Client: The target is the RNA polymerase sigma factor 70 region 4 type 2 domain-containing protein. Its sequence, possibly one domain of the whole: MAMDEELYRQYLCGDEAGLVALMKKYGNPLTLYINGYLHDVHEAEDLMIEVFSYLFTKKPRIRDGGLKAYLYKAARHMALRGKSRRRLFFSLDNLTEEPDGQTLVEEVVRTKERDRILHFCMAALNPDYREALYLVYFEGMSYLQAAEVMGKSEKQITNMVYRGKGRLRGLLEREGITNAES
The starting binder, a 72-residue minibinder: NLLELLKAKKQRYKELKKEIRKKIIELVEEDDEDDSDEDKEKKKKEAMKIIEVIFKFLDDRLAEEFKSYIGQ

Predicted complex (target, then binder):
């Protein structure tokens, strides 16, 4: 259970096992996140590899605790840059589709109906609110990390999470999540 | 049909590997302007290590999907 920065330092000191471990840890999550922008899993995989190629070649300085945010920020930047003709917005639709029929929500089959309603309500949010909620709650990022990824201040992320949760609650209530006992 | 899907993915990875090699070499050469001959050789050797690691990673991903498709 080596910390990310320890793995990166391992690589910087000449031990390529650190490189292998980072790619194994972040390869799939980064591909999924990039696919939230690109909606093409093959292009998302290509960009994931490009992120690692850049990291391993340029060896940027990264603050303690900043490697995950760096990887996601680089991935986000590359995804947005590659679509110069059209603006892209983060979407959860492709995060629930896997090539082999398994979805992000398959492991919580007993709450399948609530997960569908949640996904629907999340899709109705402002895209920035949706992304901030995803980074903080699905990826487990701190507000600082999410701020670094999205190029926002921590205060902006705090407001976006607050407003996003409030909007989501209202949408969920309209979809019947308020029929529990009060 | 599964075999055709695997062939297409293998070919796609083959093309991706070409782009990865080209990209990594470009990144290394971008930093080469004032490097000594010794430093250039060290960076080239390191670039080849990075390429090998990434190619192995892709090969492993392809092998894993193949096992999944054939149930092994």
């Amino acid at each position: 259970m080596a910390m990310d920065e320890e793995l990166y330092r391992q690589y910087l000191c000449g031990d390529e096992a650190g490189l292998v471990a980072l790619m194994k840890k972040y390869g799939n999550p980064l591909t999924l996140y990039i696919n939230g922008y690109l909606h093409d899993v093959h292009e998302a995989e290509d960009l994931m590899i490009e992120v690692f190629s850049y990291l391993f070649t340029k060896k940027p300085r990264i603050r303690d605790g900043g490697l995950k945010a760096y990887l996601y920020k680089a991935a986000r930047h590359m995804a947005l840059r590659g679509k110069s003709r059209r603006r892209l917005f983060f979407s959860l639709d492709n995060l629930t589709e896997e090539p082999d029929g398994q979805t992000l929500v398959e492991e919580v089959v007993r709450t399948k109906e609530r997960d569908r309603i949640l996904h629907f309500c999340m899709a109705a949010l402002n895209p920035d609110y949706r992304e901030a909620l995803y980074l903080v709650y699905f990826e487990g990022m701190s507000y600082l990390q999410a701020a670094e990824v999205m190029g926002k201040s921590e205060k902006q992320i705090t407001n976006m999470v607050y407003r996003g949760k409030g909007r989501l609650r209202g949408l969920l209530e309209r979809e019947g999540i308020t029929n529990a006992e009060s | 049909n599964l075999l055709e899907l695997l062939k297409a993915k293998k070919q796609r990875y083959k093309e991706l590997k070409k782009e990865i090699r080209k990209k990594i070499i470009e990144l290394v050469e971008e930093d080469d302007e004032d490097d000594s001959d010794e430093d250039k050789e060290k960076k080239k050797k390191e670039a080849m290590k990075i390429i090998e690691v990434i190619f192995k990673f892709l090969d492993d991903r392809l092998a894993e999907e193949f096992k999944s498709y054939i149930g092994q």
Structures and outcomes here all come from computer prediction, and no experiment has tested them.

Client: The first trial makes two changes, L27S on helix 1 and E46D on helix 2. Leu27 packs on the target's Tyr54, Thr57 and Lys58, and its backbone hydrogen-bonds to Lys58. Glu46 forms a salt bridge with the target's Lys59. Would the complex be more or less stable?

Consultant: Less stable, by prediction, so the starting design stays the reference. Ser27 keeps only a hydrogen bond to Lys58, and Asp46 just grazes Lys59. A likely reason is that small, polar serine cannot replace leucine's greasy contact, though the two changes aren't separated.

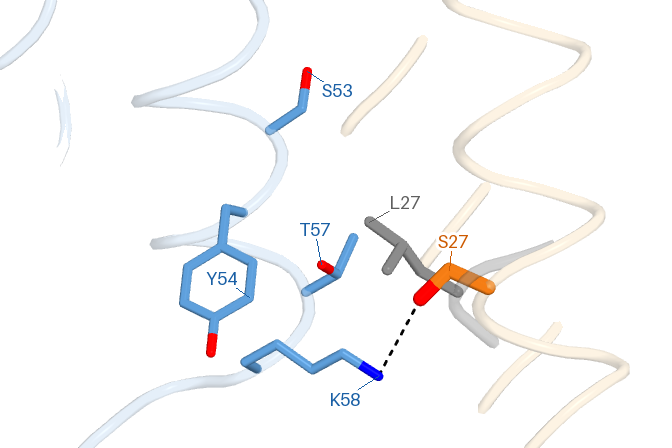
L27S beside the target's Ser53, Tyr54, Thr57 and Lys58, with the old side chain in gray, the new one in orange and the target in blue. The close-ups each come from a single predicted structure, whose polar contacts are dashed; a bond that most other predictions lack is treated as absent in the text.

Client: Next come R12N and E30D on helix 1, with I54Q on helix 2. Arg12 hydrogen-bonds to and packs on the target's His42 and pairs with its Glu45 and Asp46. Glu30 pairs with Lys58, and Ile54 packs on Met23, Ile49 and Ser53. Would the binder bind any differently from the reference?

Consultant: Yes, much more weakly, according to the model. The reference stands. The binder no longer settles in a confident position, so there are no new contacts to read. Asn12 lacks arginine's positive charge and Gln54 is polar where isoleucine was greasy; either could contribute, and the trial can't say which matters more.

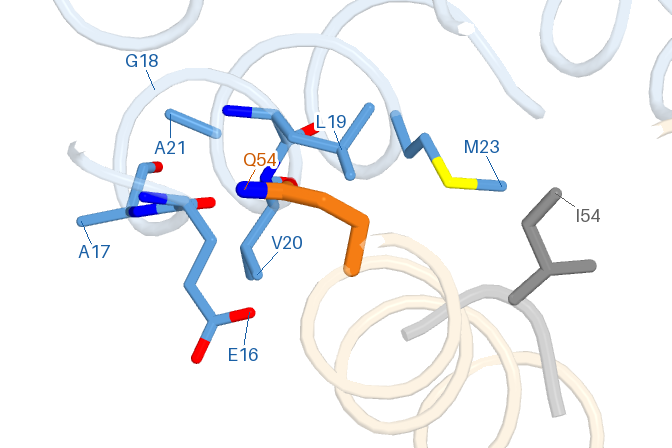
I54Q, laid onto the earlier design's pose, near the target's Glu16, Leu19, Val20 and Met23.

Client: Now D31F on helix 1 and L58I on helix 2. Asp31 forms a salt bridge with the target's Lys58, while Leu58 packs on Ile49. Should this pair be avoided?

Consultant: Yes, predicted binding drops, and the reference is unchanged. Phe31 finds no steady partner, while Ile58 still packs on Ile49. Leu27's backbone hydrogen bond to Lys58 and Ile54's packing on Ile49 also disappear. Probably the uncharged phenylalanine is a poor answer to a lysine, but L58I may share the blame.

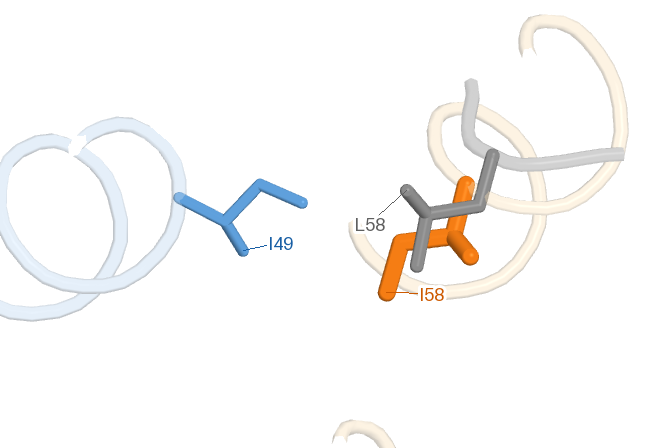
L58I beside the target's Ile49.

Client: Judge I24S with V28Y, both on helix 1. Ile24 packs on the target's Ser53 and Val28 on its Thr57. Does binding drop?

Consultant: Yes, it drops a long way in the predictions, and the reference holds its place. No trustworthy placement of the binder remains. Serine gives up isoleucine's greasy surface and tyrosine is far bulkier than valine, so either might disturb this stretch of helix; the trial doesn't separate them.

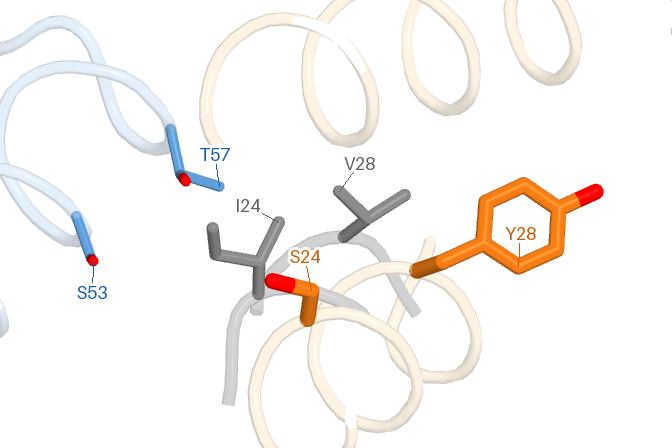
I24S and V28Y, laid onto the earlier design's pose, near the target's Ser53 and Thr57.

Client: The next trial is on helix 2: E46T and F57S. Glu46 pairs with the target's Lys59, and Phe57 packs on Met23, Met48 and Ile49. More stable or less?

Consultant: Much less stable, as modelled, so both changes are dropped. The binder's position becomes uncertain. Serine is too small and polar to fill in for phenylalanine among those greasy side chains, which is a plausible cause. Thr46 also loses the negative charge facing Lys59, so the blame can't be assigned.

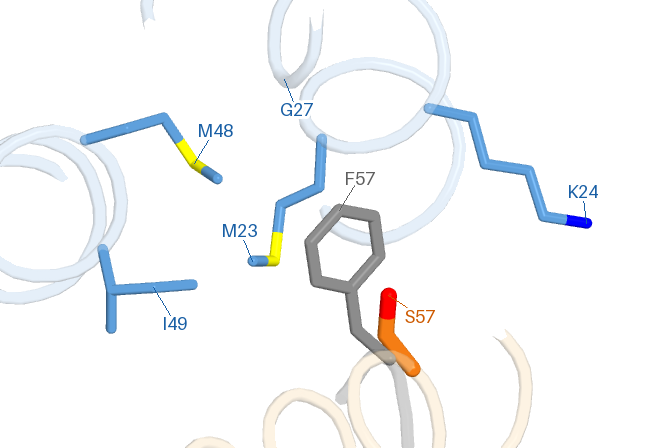
F57S, laid onto the earlier design's pose, near the target's Met23, Met48 and Ile49.

Client: Then Y13T and E30D on helix 1, plus K49D on helix 2. Tyr13 hydrogen-bonds to and packs on the target's Glu45. Glu30 pairs with Lys58, and Lys49 lightly touches Glu16. Is binding any different?

Consultant: Yes, far weaker by prediction, and the reference remains. Again there is no reliable pose. Threonine loses tyrosine's aromatic ring, and Asp49 puts a negative charge near the target's negative Glu16. Both look unfavorable, but they were tried together.

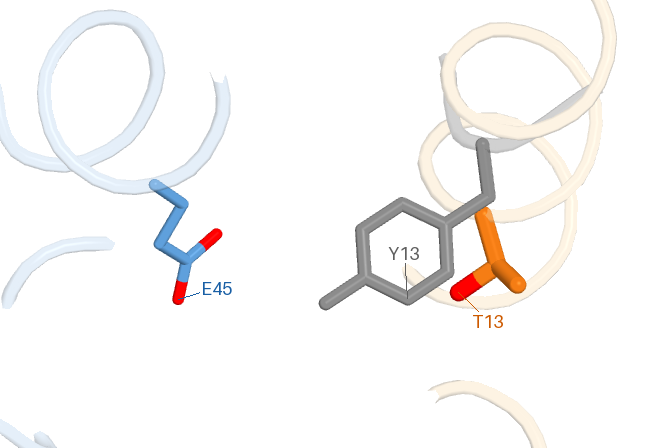
Y13T beside the target's Glu45.

Client: What about K23I and E30N on helix 1, with L58Y on helix 2? Lys23 packs on and pairs with the target's Glu50, Glu30 pairs with Lys58, and Leu58 packs on Ile49. Should they be avoided?

Consultant: Yes, as a set: computed binding falls sharply and the reference stays put. The model cannot place this variant with confidence. Two changes remove a charge that faced an opposite charge on the target, the likeliest common thread, though the bulkier Tyr58 could also be at fault.

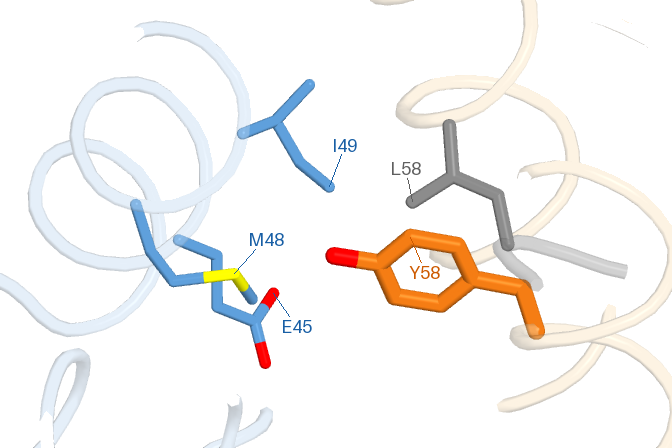
L58Y near the target's Glu45, Met48 and Ile49.

Client: Judge R12Q on helix 1 together with I50S on helix 2. Arg12 contacts His42, Glu45 and Asp46 as before, and Ile50 packs on the target's Phe56 and Thr57. Does binding drop?

Consultant: It drops heavily in the predictions, leaving the reference as it was. The binder has no dependable pose. Glutamine is polar but uncharged, so it cannot pair with the two acids as arginine does; serine, meanwhile, loses greasy contact with Phe56. Each is a reasonable suspect.

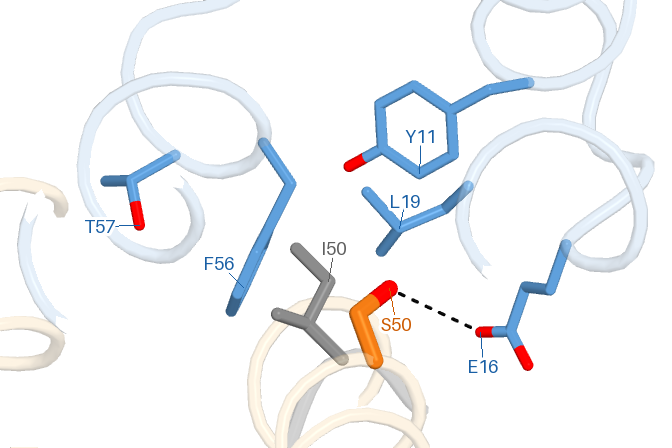
I50S near the target's Tyr11, Glu16, Leu19, Phe56 and Thr57.

Client: Next, K49R and E65A, both on helix 2. Lys49 only brushes the target's Glu16, and Glu65 has no steady contact. More or less stable?

Consultant: More stable, by prediction, so the design with both changes becomes the reference. The contacts don't explain why: Arg49 merely brushes the target's Gly14, and Ala65 still touches nothing steadily. Arginine does keep the positive charge at position 49, but the gain can't be credited to either change.

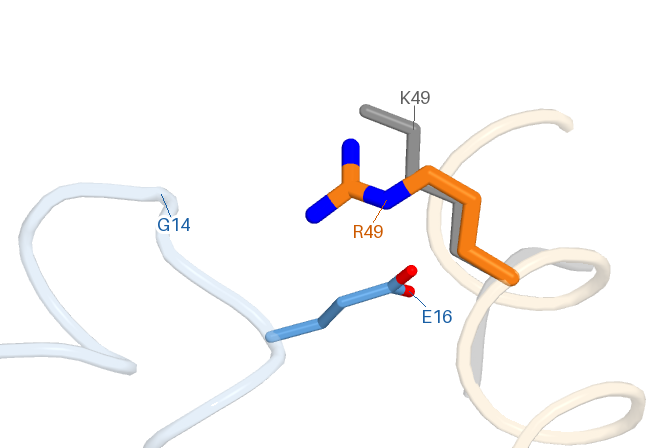
K49R near the target's Gly14 and Glu16.

Client: From that new reference, take K56N and D60E on helix 2. Neither Lys56 nor Asp60 has a steady target contact. Would binding differ?

Consultant: No, essentially not, in the model's estimate, and the reference is kept. Glu60 gains a salt bridge with the target's Lys24, Lys9 gains one with Asp100, and Phe57 now packs on Lys24. Asn56 stays without contact. New contacts on paper evidently need not bring a predicted gain.

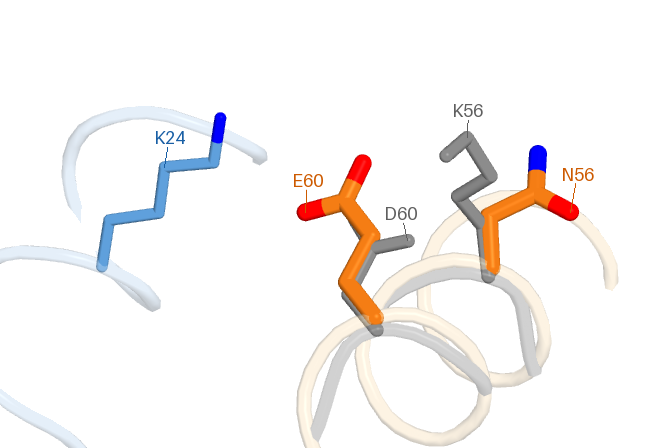
D60E and K56N near the target's Lys24.

Client: Now three on helix 1: R12Q, K23M and I24R. Arg12 bonds with His42, Glu45 and Asp46, Lys23 packs on and pairs with Glu50, and Ile24 packs on Ser53. Should these be avoided?

Consultant: Yes, together they cost a great deal of predicted binding, so the reference doesn't change. No confident pose survives. Two positive charges facing target acids are gone, and a charged arginine replaces a greasy isoleucine. That is a likely explanation for the group, not for any one member.

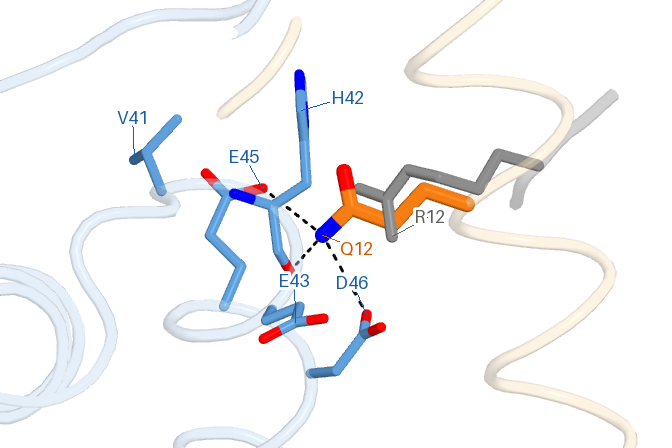
R12Q near the target's His42, Glu43, Glu45 and Asp46.

Client: Judge L2I and D31F on helix 1 with E46L on helix 2. Leu2 touches nothing steadily, Asp31 now only grazes the target's Lys58, and Glu46 pairs with Lys59. Does binding drop?

Consultant: Yes, far down by prediction, and the reference carries on. Ile2 and Phe31 make no steady contact, and Leu46 barely reaches Tyr11 and Lys59. Leu27 also loses its packing and backbone hydrogen bond at Lys58. Replacing two acids near lysines with uncharged side chains probably hurts, but the shares are unknown.

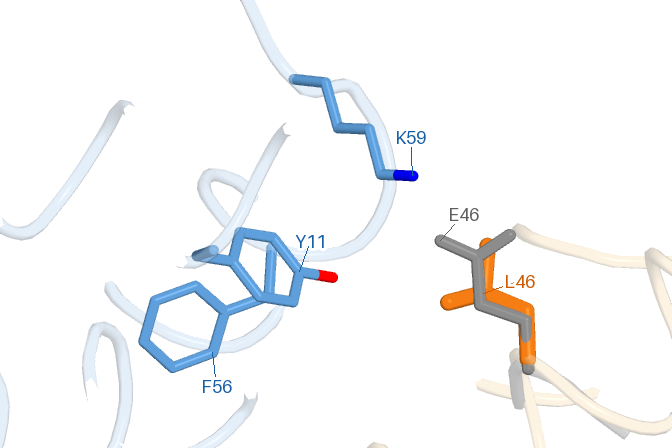
E46L near the target's Tyr11, Phe56 and Lys59.

Client: Next, L16K and E30D on helix 1, and V53R on helix 2. Leu16 packs on the target's Asp46, Glu30 pairs with Lys58, and Val53 packs on Glu16 and Leu19. More stable or less?

Consultant: More stable, the model predicts, so all three enter the reference. Lys16 packs on Asp46 and Glu50 and pairs with Glu50; Arg53 keeps its neighbors and adds a salt bridge with Glu16. Asp30 loses its contact. The binder also shifts, costing Arg12 its links to His42 and Glu45. New positive charges beside target acids are the likely benefit, though the trio isn't separated.

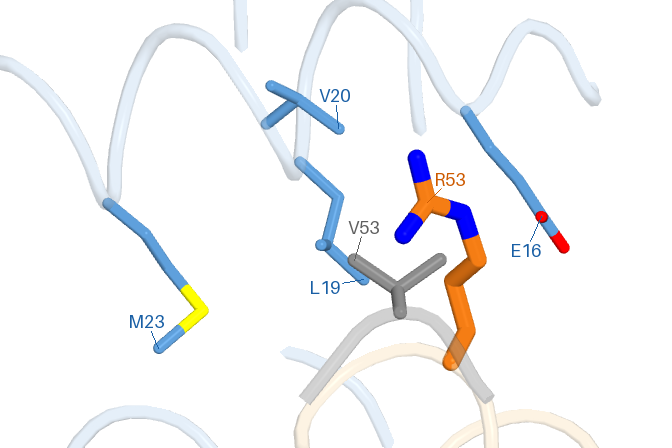
V53R near the target's Glu16, Leu19, Val20 and Met23.

Client: With that as the reference, try K23L on helix 1 and S68A on helix 2. Lys23 pairs with the target's Glu50, and Ser68 has no steady contact. Does binding change?

Consultant: Yes, it is predicted to weaken, and the reference stays. Leu23 hardly touches Glu50, and Ala68 remains without contact. Losing the positive charge opposite Glu50 is the probable cause, since position 68 isn't at the interface, but S68A isn't strictly ruled out.

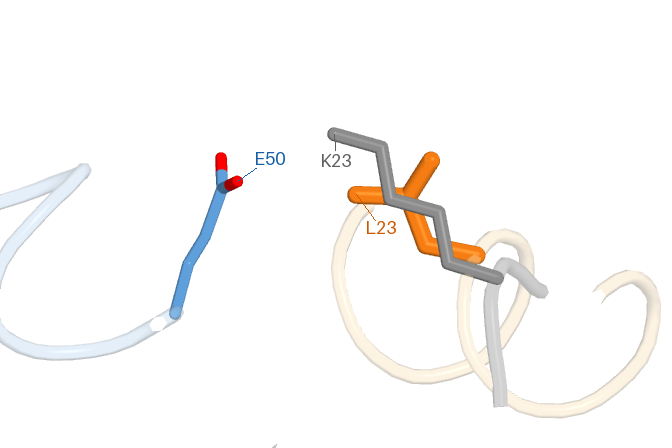
K23L beside the target's Glu50.

Client: Then E46S and I54A, both on helix 2. Glu46 now barely touches the target's Lys59, while Ile54 packs on Met23, Ser53 and Phe56. Should they be avoided?

Consultant: Yes, modelled binding collapses, and neither is adopted. The pose is no longer reliable. Alanine is much smaller than isoleucine, so lost greasy contact is the likelier trouble, given how little Glu46 was touching. That remains an inference from a paired trial.

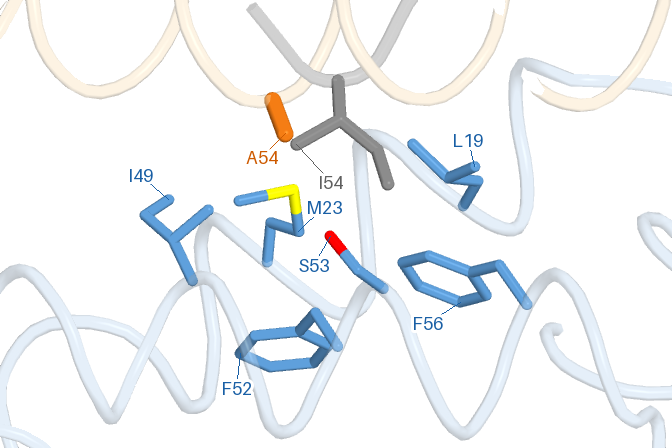
I54A near the target's Leu19, Met23, Ile49, Ser53 and Phe56.

Client: Judge Y13K on helix 1 with F57I on helix 2. Tyr13 hydrogen-bonds to Glu45 and packs on it and Ile49; Phe57 packs on the target's Val20, Met23 and Lys24. Does binding drop?

Consultant: Yes, very far in the predictions, so the reference is untouched. The binder can't be placed confidently. Lys13 would bring a positive charge toward Glu45, yet the pair still fails. Both changes remove an aromatic ring, which may be what the site misses.

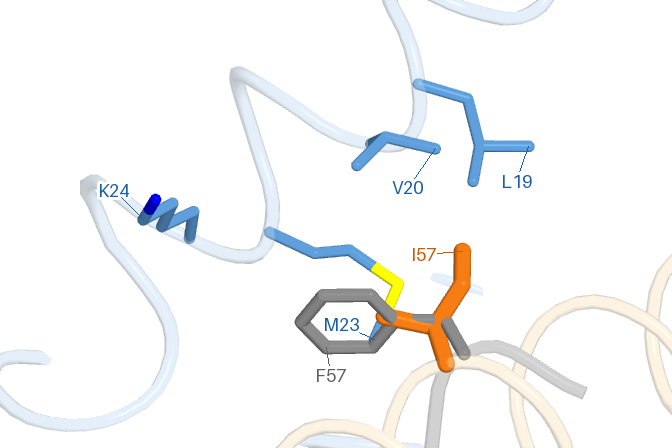
F57I near the target's Leu19, Val20, Met23 and Lys24.

Client: Next are K23L and I24V on helix 1, with E46D on helix 2. Lys23 pairs with Glu50, Ile24 packs on the target's Thr57, and Glu46 grazes Lys59. More stable or less?

Consultant: Much less stable, by computation, and the reference survives. The binder shifts: Leu23 packs on Glu50 and Ser53, Val24 barely touches Ser53 and Thr57, and Asp46 reaches nothing steadily. Lys16 now pairs with Glu45, but Tyr13 loses Ile49. The missing charge at 23 is a likely contributor, alongside the smaller side chain at 24.

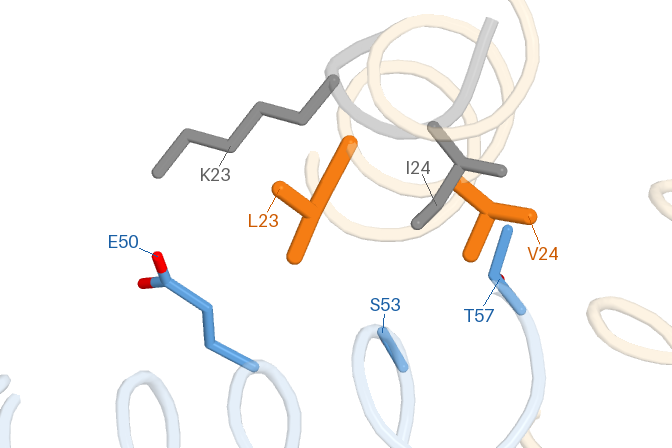
K23L and I24V near the target's Glu50, Ser53 and Thr57, with the old binder laid onto the new pose.

Client: Now I20T and V28A on helix 1, with S68A on helix 2. Ile20 packs on the target's Ile49 and Glu50; Val28 and Ser68 have no steady contact. Would binding differ?

Consultant: Yes, it is predicted to be weaker, and the reference keeps its place. Thr20 barely touches Ile49 and Ser53, while Ala28 and Ala68 touch nothing steadily. Threonine's smaller, more polar side chain probably suits Ile49 less well, though the other two changes came along with it.

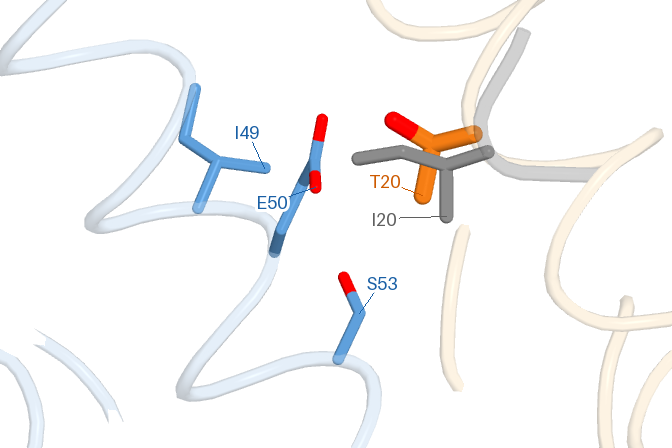
I20T near the target's Ile49, Glu50 and Ser53.

Client: Which design is best overall, then?

Consultant: The reference that stands now: the starting binder with L16K, E30D, K49R, V53R and E65A. It is predicted to bind far better than the start.
Its sequence: NLLELLKAKKQRYKEKKKEIRKKIIELVEDDDEDDSDEDKEKKKKEAMRIIERIFKFLDDRLAEAFKSYIGQ

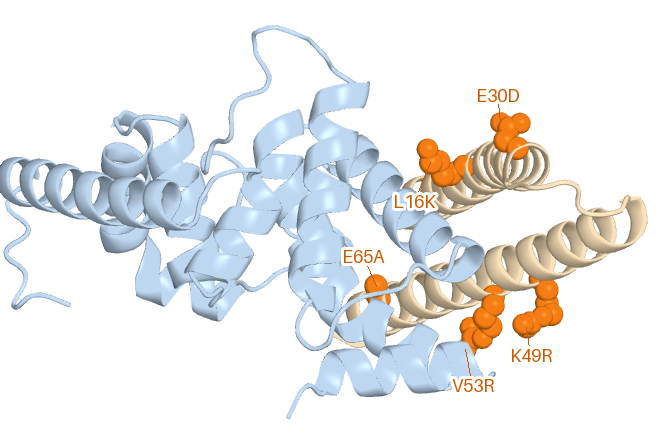
The final complex, with the target in pale blue, the binder in pale orange and the side chains that differ from the start as orange spheres.

Client: What does this target want from a binder?

Consultant: The predictions favor positive charge facing the target's acids. On the binder, Arg12 serves Asp46, Lys16 and Lys23 serve Glu50, and Arg49 and Arg53 serve Glu16. Uncharged replacements at 12 and 23 lose in every trial, always in company.

Between those charges, they favor greasy side chains. Ile20, Ile24 and Leu27 on helix 1, with Ile50, Ile54, Phe57 and Leu58 on helix 2, cover a surface that includes the target's Met23, Ile49, Phe56 and Thr57. Small or polar substitutes there coincide with losses, and even L58I sits in a losing pair. Keep the aromatic rings at 13 and 57.

Near the target's Lys58, keep Asp31 acidic; D31F loses twice, with partners. Position 30 is more forgiving, since E30D appears in both losing and winning sets. Glu46 is unsettled: every replacement loses, but never alone, and its contact in the final design is faint.

Above all, avoid trading a charge that faces its opposite for a neutral side chain, or a well-packed greasy one for something small or polar. Changes tested together still need testing apart.